# Swapping side chains on a nanobody against uracil phosphoribosyltransferase

The starting design is a 124-residue nanobody that meets its target, uracil phosphoribosyltransferase, with all three CDR loops.

Target: MELHVLNHPLVEHKLTVLRDKNTPSSIFRELVSELVMLEAYEATRNLSVVAAPIETPVAPMTGKKLAEPRPIIVPVLRAGLGMLDGMTRLMPTAEVGFLGMKRDEEHPTQQVTYANRLPEDLSGRQCFLIDPMLATGGTLVAATHYLAERGAKDVTAINIIAAPEGIKYVEEHIDPSIEFKVVVCAVDEKLNDKCYIVPGLGDAGDRLYGVID

Starting design: QVQLQESGGGLVQAGGSLRLSCAASEHTVVLLIAGWFRQAPGKEREFVAAIDLVEEETYYADSVKGRFTISRDNAKRTQYLQMSSLKPEDTAVYYCAASKTWRKRWKPDDYNYWGQGTQVTVSS

Backbone model:
Amino acid sequence: MELHVLNHPLVEHKLTVLRDKNTPSSIFRELVSELVMLEAYEATRNLSVVAAPIETPVAPMTGKKLAEPRPIIVPVLRAGLGMLDGMTRLMPTAEVGFLGMKRDEEHPTQQVTYANRLPEDLSGRQCFLIDPMLATGGTLVAATHYLAERGAKDVTAINIIAAPEGIKYVEEHIDPSIEFKVVVCAVDEKLNDKCYIVPGLGDAGDRLYGVID
Amino acid sequence: QVQLQESGGGLVQAGGSLRLSCAASEHTVVLLIAGWFRQAPGKEREFVAAIDLVEEETYYADSVKGRFTISRDNAKRTQYLQMSSLKPEDTAVYYCAASKTWRKRWKPDDYNYWGQGTQVTVSS
């Protein structure tokens, strides 16, 4: 597993404003998109490219364009939806599929991962799981293994902040045959007894969408 | 660039039914919410119905609950509003709308894309 923590003054500044309890939801959403774009820049260093002949207004040249098959962006519902705009602004041709969690009807104390609009075959695809918080790590492990069951072998998680407990859990439980990376803006001190990241930024869903639905 | 086009409006007798359609152009934007609004003469545009395009959860204004049904055909990029038990008070221009931001918002300002509107007239 590779862990990438961004180290940049603009990331530090934007994250500070994002964390501030007084930042309104509209600004919070905008900062999430901006931070995700900065994280995506780091997370996409290994995207495949192919030669692309073009003509500038001055001369012909050979550039590079993203190779097929297209990368796949996978928001974890629902908080991950807040990160989707930032990802698609950098990769507008990327495919998008969604993952969520529901109770197992046959085993009500268990949860299962489900998909919506996710391709059945992910072989050879670069997959980007997006979720604002890497707290306990359980959701990220389940989501990654779900993608692997569909043939994914290259999975990058993009989170805004992470707890050390979640990072350790993911490192211990992700199948080692998966090429797995995590990109975050910060690793915070710990989880509290409610599994919130400390100092954190509160509940990302509430901050993105408001407390009243 | 997402372009939305409504169809299916017209004149109908009270108690009747209409089905409105809204087709989206081919686009690269990932839409998360589809909705319908309406505007009667001299009134502000008001929320009618919305559907979450990811999990298909539906939401309705109180004035239309039980009478209107929103649905979506993702393959055709088309959303529908099935209107039943129509009343003269339902007379308005109906607008389809869509958002690339997920949230339960009942205000027009939070929708990114709009159709041109289709007239629905319910005669008594």
């Amino acid at each position: 597993m590779e862990l990438h923590v961004l180290n940049h003054p603009l990331v530090e500044h934007k994250l500070t404003v994002l964390r501030d309890k007084n930042t309104p939801s509209s600004i919070f959403r905008e900062l999430v998109s901006e931070l995700v774009m900065l994280e995506a820049y780091e997370a996409t260093r290994n995207l495949s490219v192919v030669a692309a002949p073009i003509e500038t207004p001055v001369a012909p040249m050979t550039g590079k364009k993203l190779a097929e098959p297209r990368p796949i962006i996978v928001p974890v519902l629902r908080a991950g939806l807040g990160m989707l705009d930032g990802m698609t602004r950098l990769m507008p041709t990327a495919e998008v599929g969604f993952l969520g969690m529901k109770r197992d009807e046959e085993h009500p104390t268990q949860q299962v991962t489900y998909a919506n609009r996710l391709p059945e075959d992910l072989s050879g695809r670069q997959c980007f799981l997006i979720d604002p918080m890497l707290a306990t790590g359980g959701t990220l492990v389940a989501a990654t293994h779900y993608l692997a069951e569909r043939g994914a072998k290259d999975v990058t998680a993009i989170n805004i902040i992470a707890a050390p407990e979640g990072i350790k859990y993911v490192e211990e439980h992700i199948d080692p045959s998966i090429e797995f990376k995590v990109v975050v803006c910060a690793v915070d001190e710990k989880l509290n007894d409610k599994c919130y990241i400390v100092p954190g930024l509160g509940d990302a869903g509430d901050r993105l969408y408001g407390v009243i639905d | 660039q997402v372009q939305l086009q409504e169809s299916g409006g017209g004149l109908v007798q009270a108690g009747g039914s209409l089905r409105l359609s809204c087709a989206a152009s081919e686009h690269t934007v990932v839409l998360l919410i589809a909705g319908w609004f309406r505007q009667a003469p001299g009134k502000e545009r008001e929320f009618v119905a919305a559907i979450d395009l990811v999990e298909e959860e539906t939401y309705y204004a109180d004035s239309v609950k039980g009478r209107f049904t929103i649905s979506r055909d993702n393959a055709k990029r088309t959303q529908y509003l099935q209107m039943s038990s129509l009343k003269p008070e339902d007379t308005a221009v109906y607008y389809c709308a869509a958002s690339k931001t997920w949230r339960k918002r009942w205000k027009p300002d939070d929708y990114n894309y709009w159709g041109q509107g289709t007239q629905v007239t319910v005669s008594s």

Numbering is sequential along each chain, with no antibody scheme. Structures and binding effects alike are a prediction model's estimates, presumably reasonable but never measured.

In CDR1, V30 and L32 rest on the target's hydrophobic L81, L84, V96 and F98. In CDR2, D52, E55 and E57 form salt bridges with target R78. In CDR3, K100 pairs with target D85, W102 lies against target R78, L81 and Y209, and R103 and R105 sit near target R29.

Each candidate is made from, and compared with, the working design, the best so far.

## L31M

Q: L31 in CDR1 has no steady target contact. What does methionine do here?

A: It is predicted to weaken binding and is dropped. The model cannot place this candidate confidently, and contacts do not explain why.

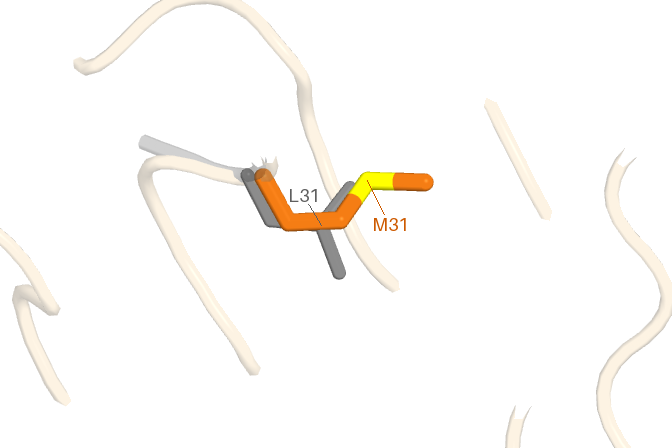
L31M, with no target residue close enough to draw; close-ups show old side chains gray, new ones orange and target residues blue. Each close-up shows one of several predicted models, with close polar atoms joined by dashes; only those that persist from model to model count as bonds in the text.

## W102Y+R105N

Q: W102 touches target R78, L81 and Y209, while R105 sits near target R29. How do a smaller ring and a neutral amide fare?

A: The pair is expected to enhance affinity and is kept. Y102 holds the same partners, and N105 has no steady contact. Removing a positive charge near R29 may help, but neither swap is isolated.

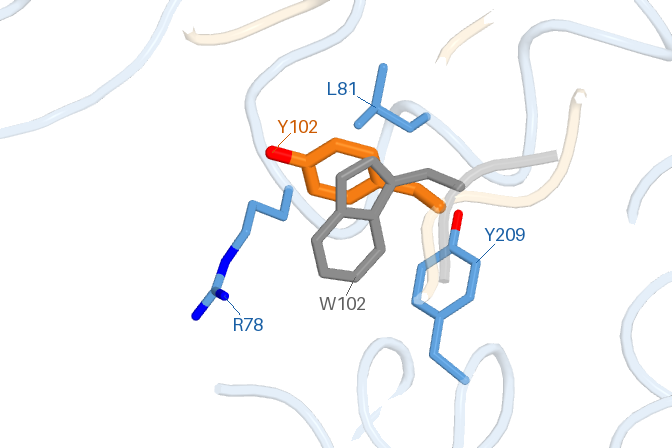
W102Y beside target R78, L81 and Y209.

## K107R

Q: K107 in CDR3 makes no steady target contact. Does the kind of positive side chain matter?

A: Predicted binding is about the same, so lysine stays. Arginine finds no steady partner either.

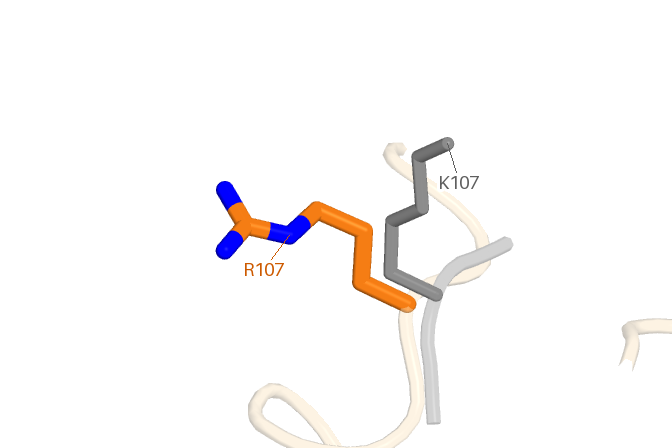
K107R, with no target residue close enough to draw.

## L32I

Q: L32 rests against target L81. What happens with its isomer?

A: The candidate is far less likely to bind, by the model, and is discarded. No reliable pose emerges. Isoleucine branches nearer the backbone, which may not suit the loops as they stand.

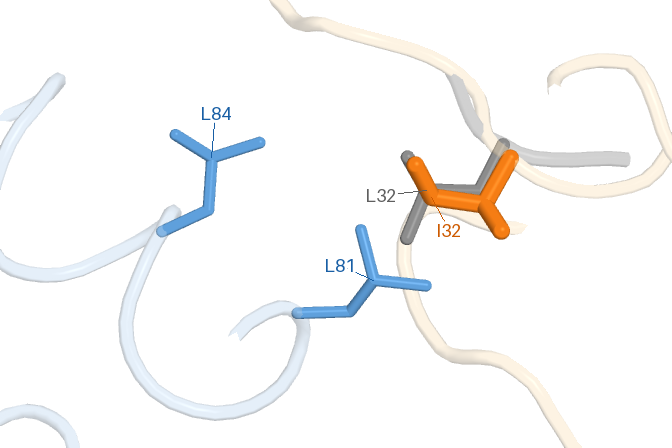
L32I near target L81 and L84.

## E56G+Y102M

Q: E56 grazes target R117, and Y102 lies against target R78, L81 and Y209. What follows from glycine and methionine?

A: The pair underperforms in silico and is set aside. G56 has no steady contact, and M102 keeps L81 and Y209 but loses R78. A flexible chain may cover arginine less well than a ring, though glycine could also loosen CDR2.

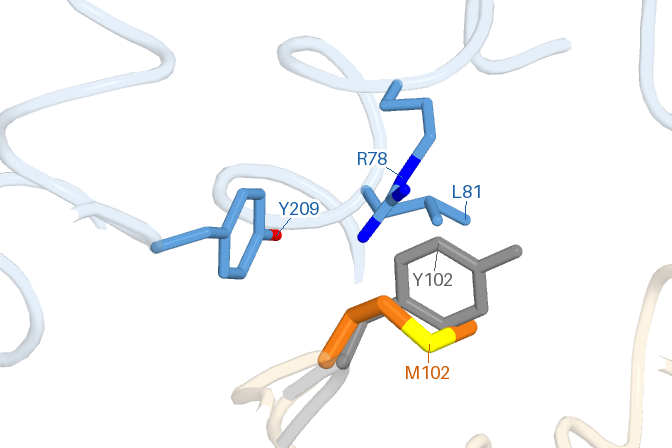
Y102M with target R78, L81 and Y209.

## K100L+Y102Q

Q: K100 forms a salt bridge with target D85, and Y102 touches target R78, L81 and Y209. How do leucine and glutamine compare?

A: They are predicted to weaken binding greatly and are rejected. The model finds no convincing placement. A charge pair and an aromatic ring vanish together, so either loss could be responsible.

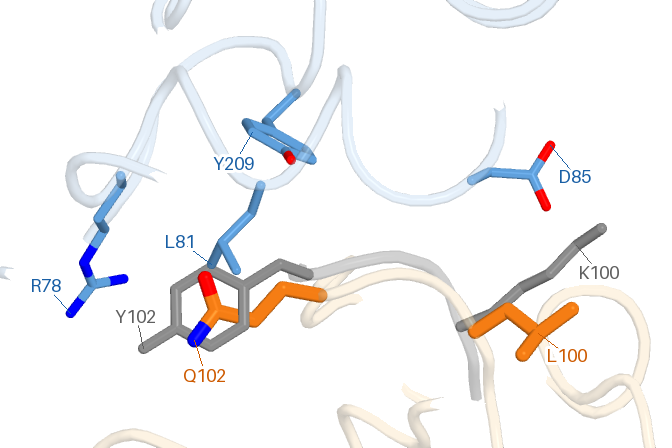
K100L+Y102Q among target R78, L81, D85 and Y209.

## N105R+N112D

Q: Neither CDR3 asparagine steadily touches the target. What does giving them opposite charges do?

A: The candidate is about level by the score and is not adopted. Neither new residue finds a steady partner. Restoring R105 shows no clear cost here, casting doubt on charge relief as the reason for the earlier gain.

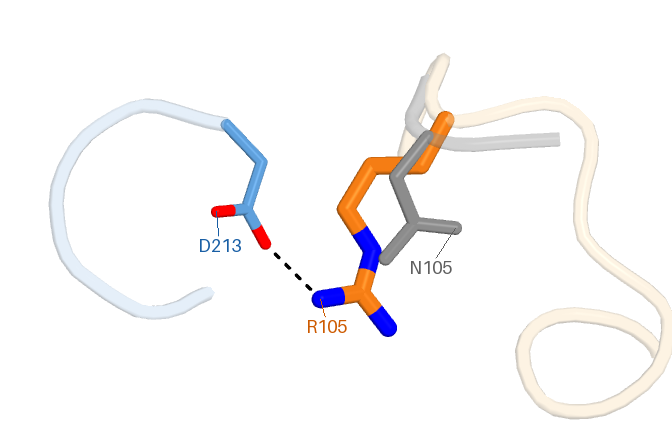
N105R near target D213.

## T101F+R103V+K107R

Q: T101 touches target R29 and Y209. R103 sits near target R29, leans on target Y209 and hydrogen-bonds to its backbone, while K107 has no steady partner. What do these swaps bring?

A: The candidate outperforms in silico and becomes the working design. F101 spreads across target R29, E30 and D85, and V103 touches R29, although R107 now brings like charge near it. Binder Y102 gains a hydrogen bond to target R78, and binder K104 a backbone one to Y209. Nonpolar groups plausibly suit the hydrocarbon stems of these charged helix residues, but the credit cannot be divided.

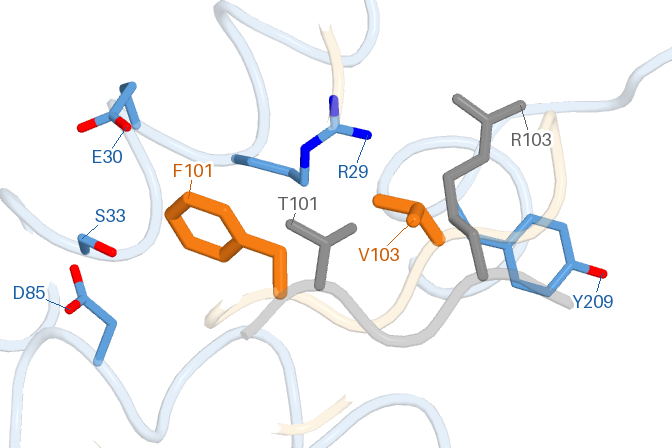
T101F+R103V against target R29, E30, S33, D85 and Y209.

## F101Y+D110L

Q: F101 covers target R29, E30 and D85, and D110 forms a salt bridge with R29. What comes of adding a hydroxyl and removing the acid?

A: The pair is expected to reduce affinity and is dropped. Y101 retains only R29, which L110 merely brushes. Both the reduced coverage and the missing salt bridge may contribute.

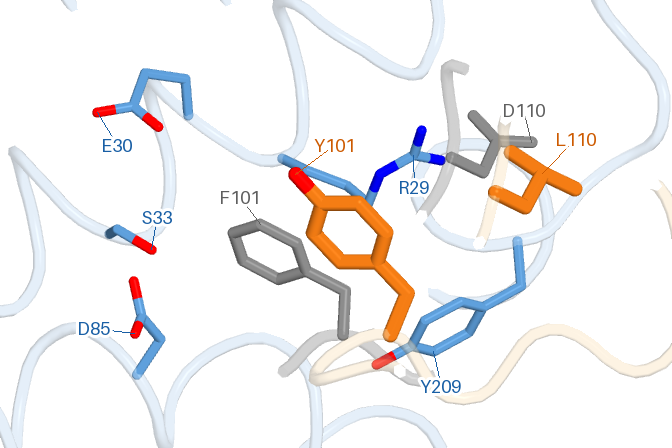
F101Y+D110L around target R29, E30, S33, D85 and Y209.

## L32I

Q: L32 still rests on target L81, but CDR3 has changed. How does isoleucine fare in this setting?

A: It is predicted to strengthen binding and is carried forward. I32 touches the same L81, so contacts do not explain the reversal. The swap's effect appears to depend on the neighboring CDR3.

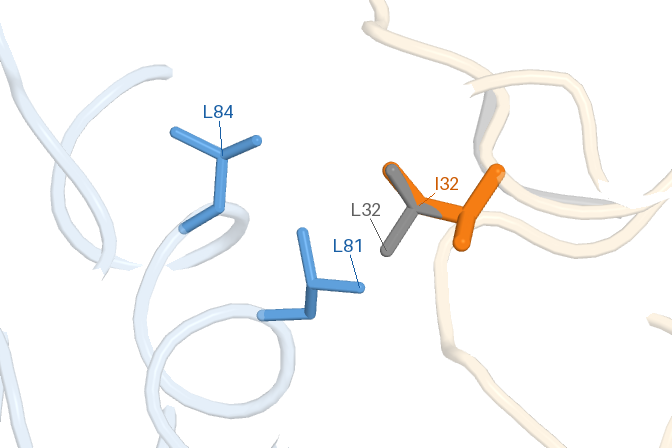
L32I beside target L81 and L84.

## F101Y+R107K

Q: F101 now touches target R29 and D85, and R107 grazes target S25. What do tyrosine and lysine offer?

A: The candidate is inferior by the score and is not kept. Y101 hydrogen-bonds to target E30 and S33 but loses D85, while K107 has no steady contact. Both Y101 candidates give up D85, hinting that the hydroxyl shifts the ring, though it is never tested alone.

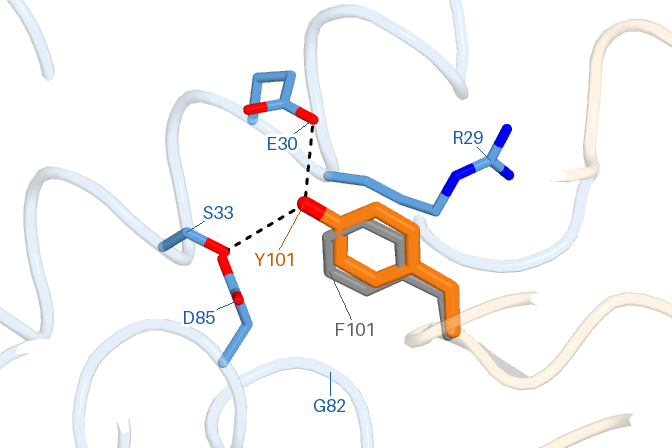
F101Y among target R29, E30, S33, G82 and D85.

## V30Y+T58K

Q: V30 touches target L84, and T58 in CDR2 has no steady contact. What is the effect of larger residues at both?

A: The candidate is more likely to bind, by the model, and takes over as the working design. Y30 spans target L84, V96 and F98, while K58 finds no steady partner. Fuller coverage of this hydrophobic patch is a plausible reason, although K58 may contribute indirectly.

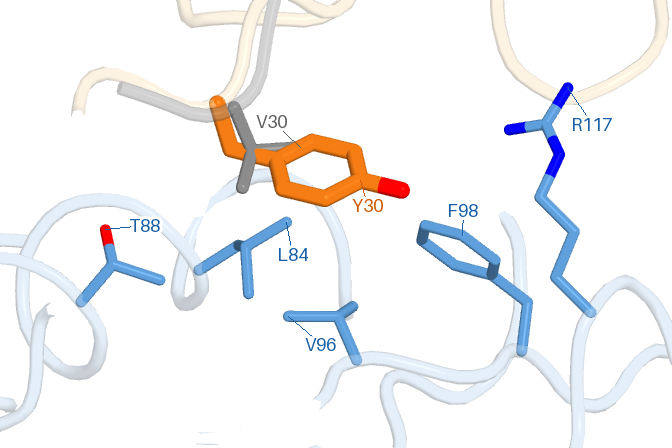
V30Y with target L84, T88, V96, F98 and R117.

## Y102T

Q: Y102 lies against target R78 and Y209 and hydrogen-bonds to R78. How does a smaller hydroxyl-bearing residue do?

A: Threonine is expected to reduce affinity sharply, so tyrosine stays. T102 keeps the hydrogen bond and touches Y209, but no longer lies along R78, and binder E57 loses its salt bridge there. The ring seems to matter more than the hydroxyl.

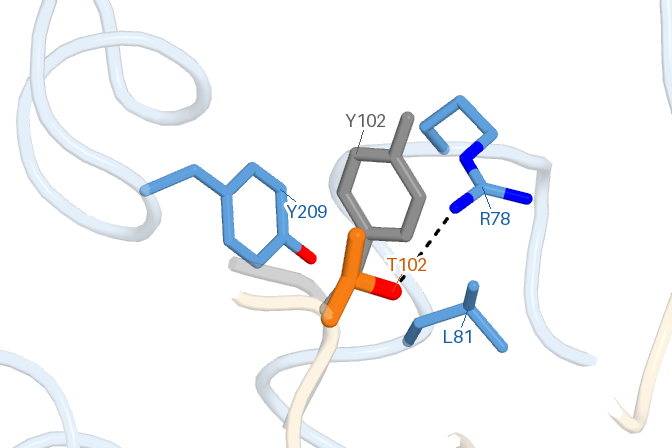
Y102T beside target R78, L81 and Y209.

## Y102R+V103F

Q: Y102 contacts target R78 and Y209, and V103 touches target R29. What happens with arginine and phenylalanine?

A: The pair underperforms badly in silico and is discarded. Its pose is uncertain. R102 could repel R78, or F103 could crowd the helix around R29.

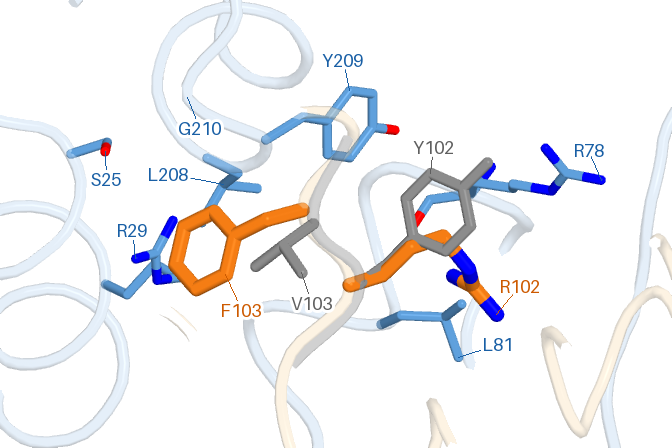
Y102R+V103F laid onto the earlier design's pose, with target S25, R29, R78, L81, L208, Y209 and G210.

## Y102W

Q: Y102 still meets target R78 and Y209. How does the original tryptophan compare now?

A: Predicted affinity is essentially unchanged, and tyrosine remains. W102 touches target R78, L81 and Y209 without the hydrogen bond, suggesting that either broad ring can serve.

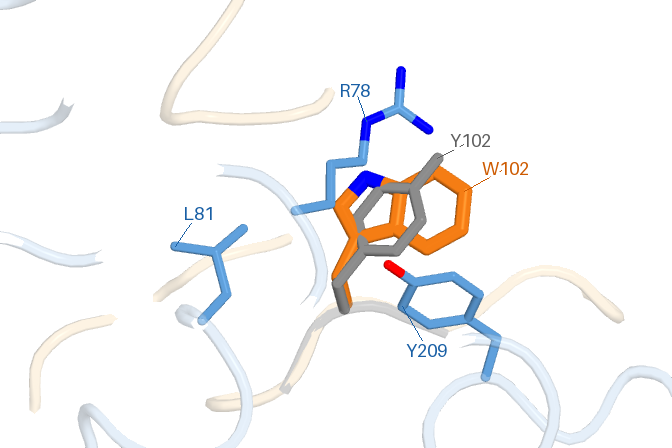
Y102W against target R78, L81 and Y209.

## Y30M+V103M+R107F

Q: Y30 covers target L84, V96 and F98, and V103 touches target R29. R107, also near R29, forms a salt bridge with target D213. What do hydrophobic replacements do?

A: They are predicted to weaken binding severely and are rejected. M30 now meets target P92, M103 target F98 and F107 target R117. Such different partners suggest that the binder has shifted, with no single swap identifiable as the cause.

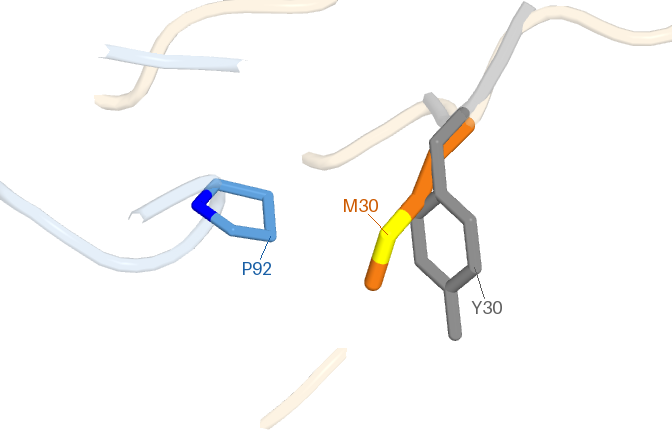
Y30M near target P92, with the old binder laid onto the new pose.

## What the predictions favor

The best design carries V30Y+L32I+T58K+T101F+W102Y+R103V+R105N+K107R. It is far superior to the start by the score, and its predicted interface is confident.

Final design: QVQLQESGGGLVQAGGSLRLSCAASEHTVYLIIAGWFRQAPGKEREFVAAIDLVEEEKYYADSVKGRFTISRDNAKRTQYLQMSSLKPEDTAVYYCAASKFYVKNWRPDDYNYWGQGTQVTVSS

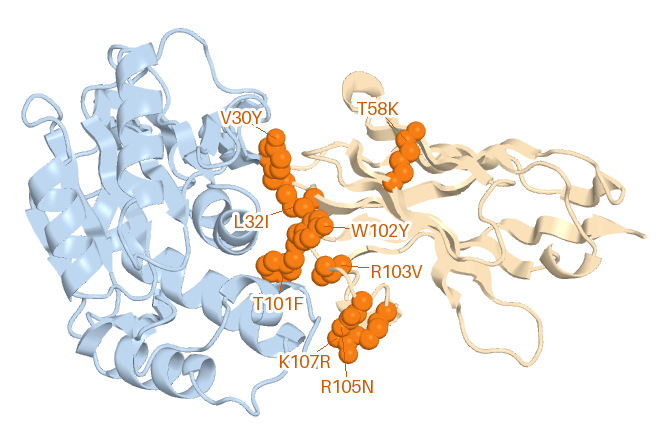
The final complex, with the target pale blue, the binder pale orange and side chains that differ from the start as orange spheres.

The predictions favor aromatic rings at three binder positions. Tyrosine or tryptophan at 102 lies against target R78 and Y209, the best-supported preference. Phenylalanine at 101 covers target R29, E30 and D85, and tyrosine at 30 covers target L84, V96 and F98. Compact hydrophobic residues fill in, with V103 on target R29, V54 on target L77 and F98, and I32 on target L81, though isoleucine is favored only with the later CDR3.

Charge pairs surround this core: binder D52 and E57 with target R78, K100 with target E30 and D85, D110 with target R29, and R107 with target D213. Binder K104 adds a backbone hydrogen bond to target Y209. None of these is tested by removing it alone.

Above all, the predictions argue against a nonaromatic residue at 102. They also disfavor methionine at 31 and, on evidence from combined swaps, tyrosine at 101 and hydrophobic replacements for the charges at 100, 107 and 110.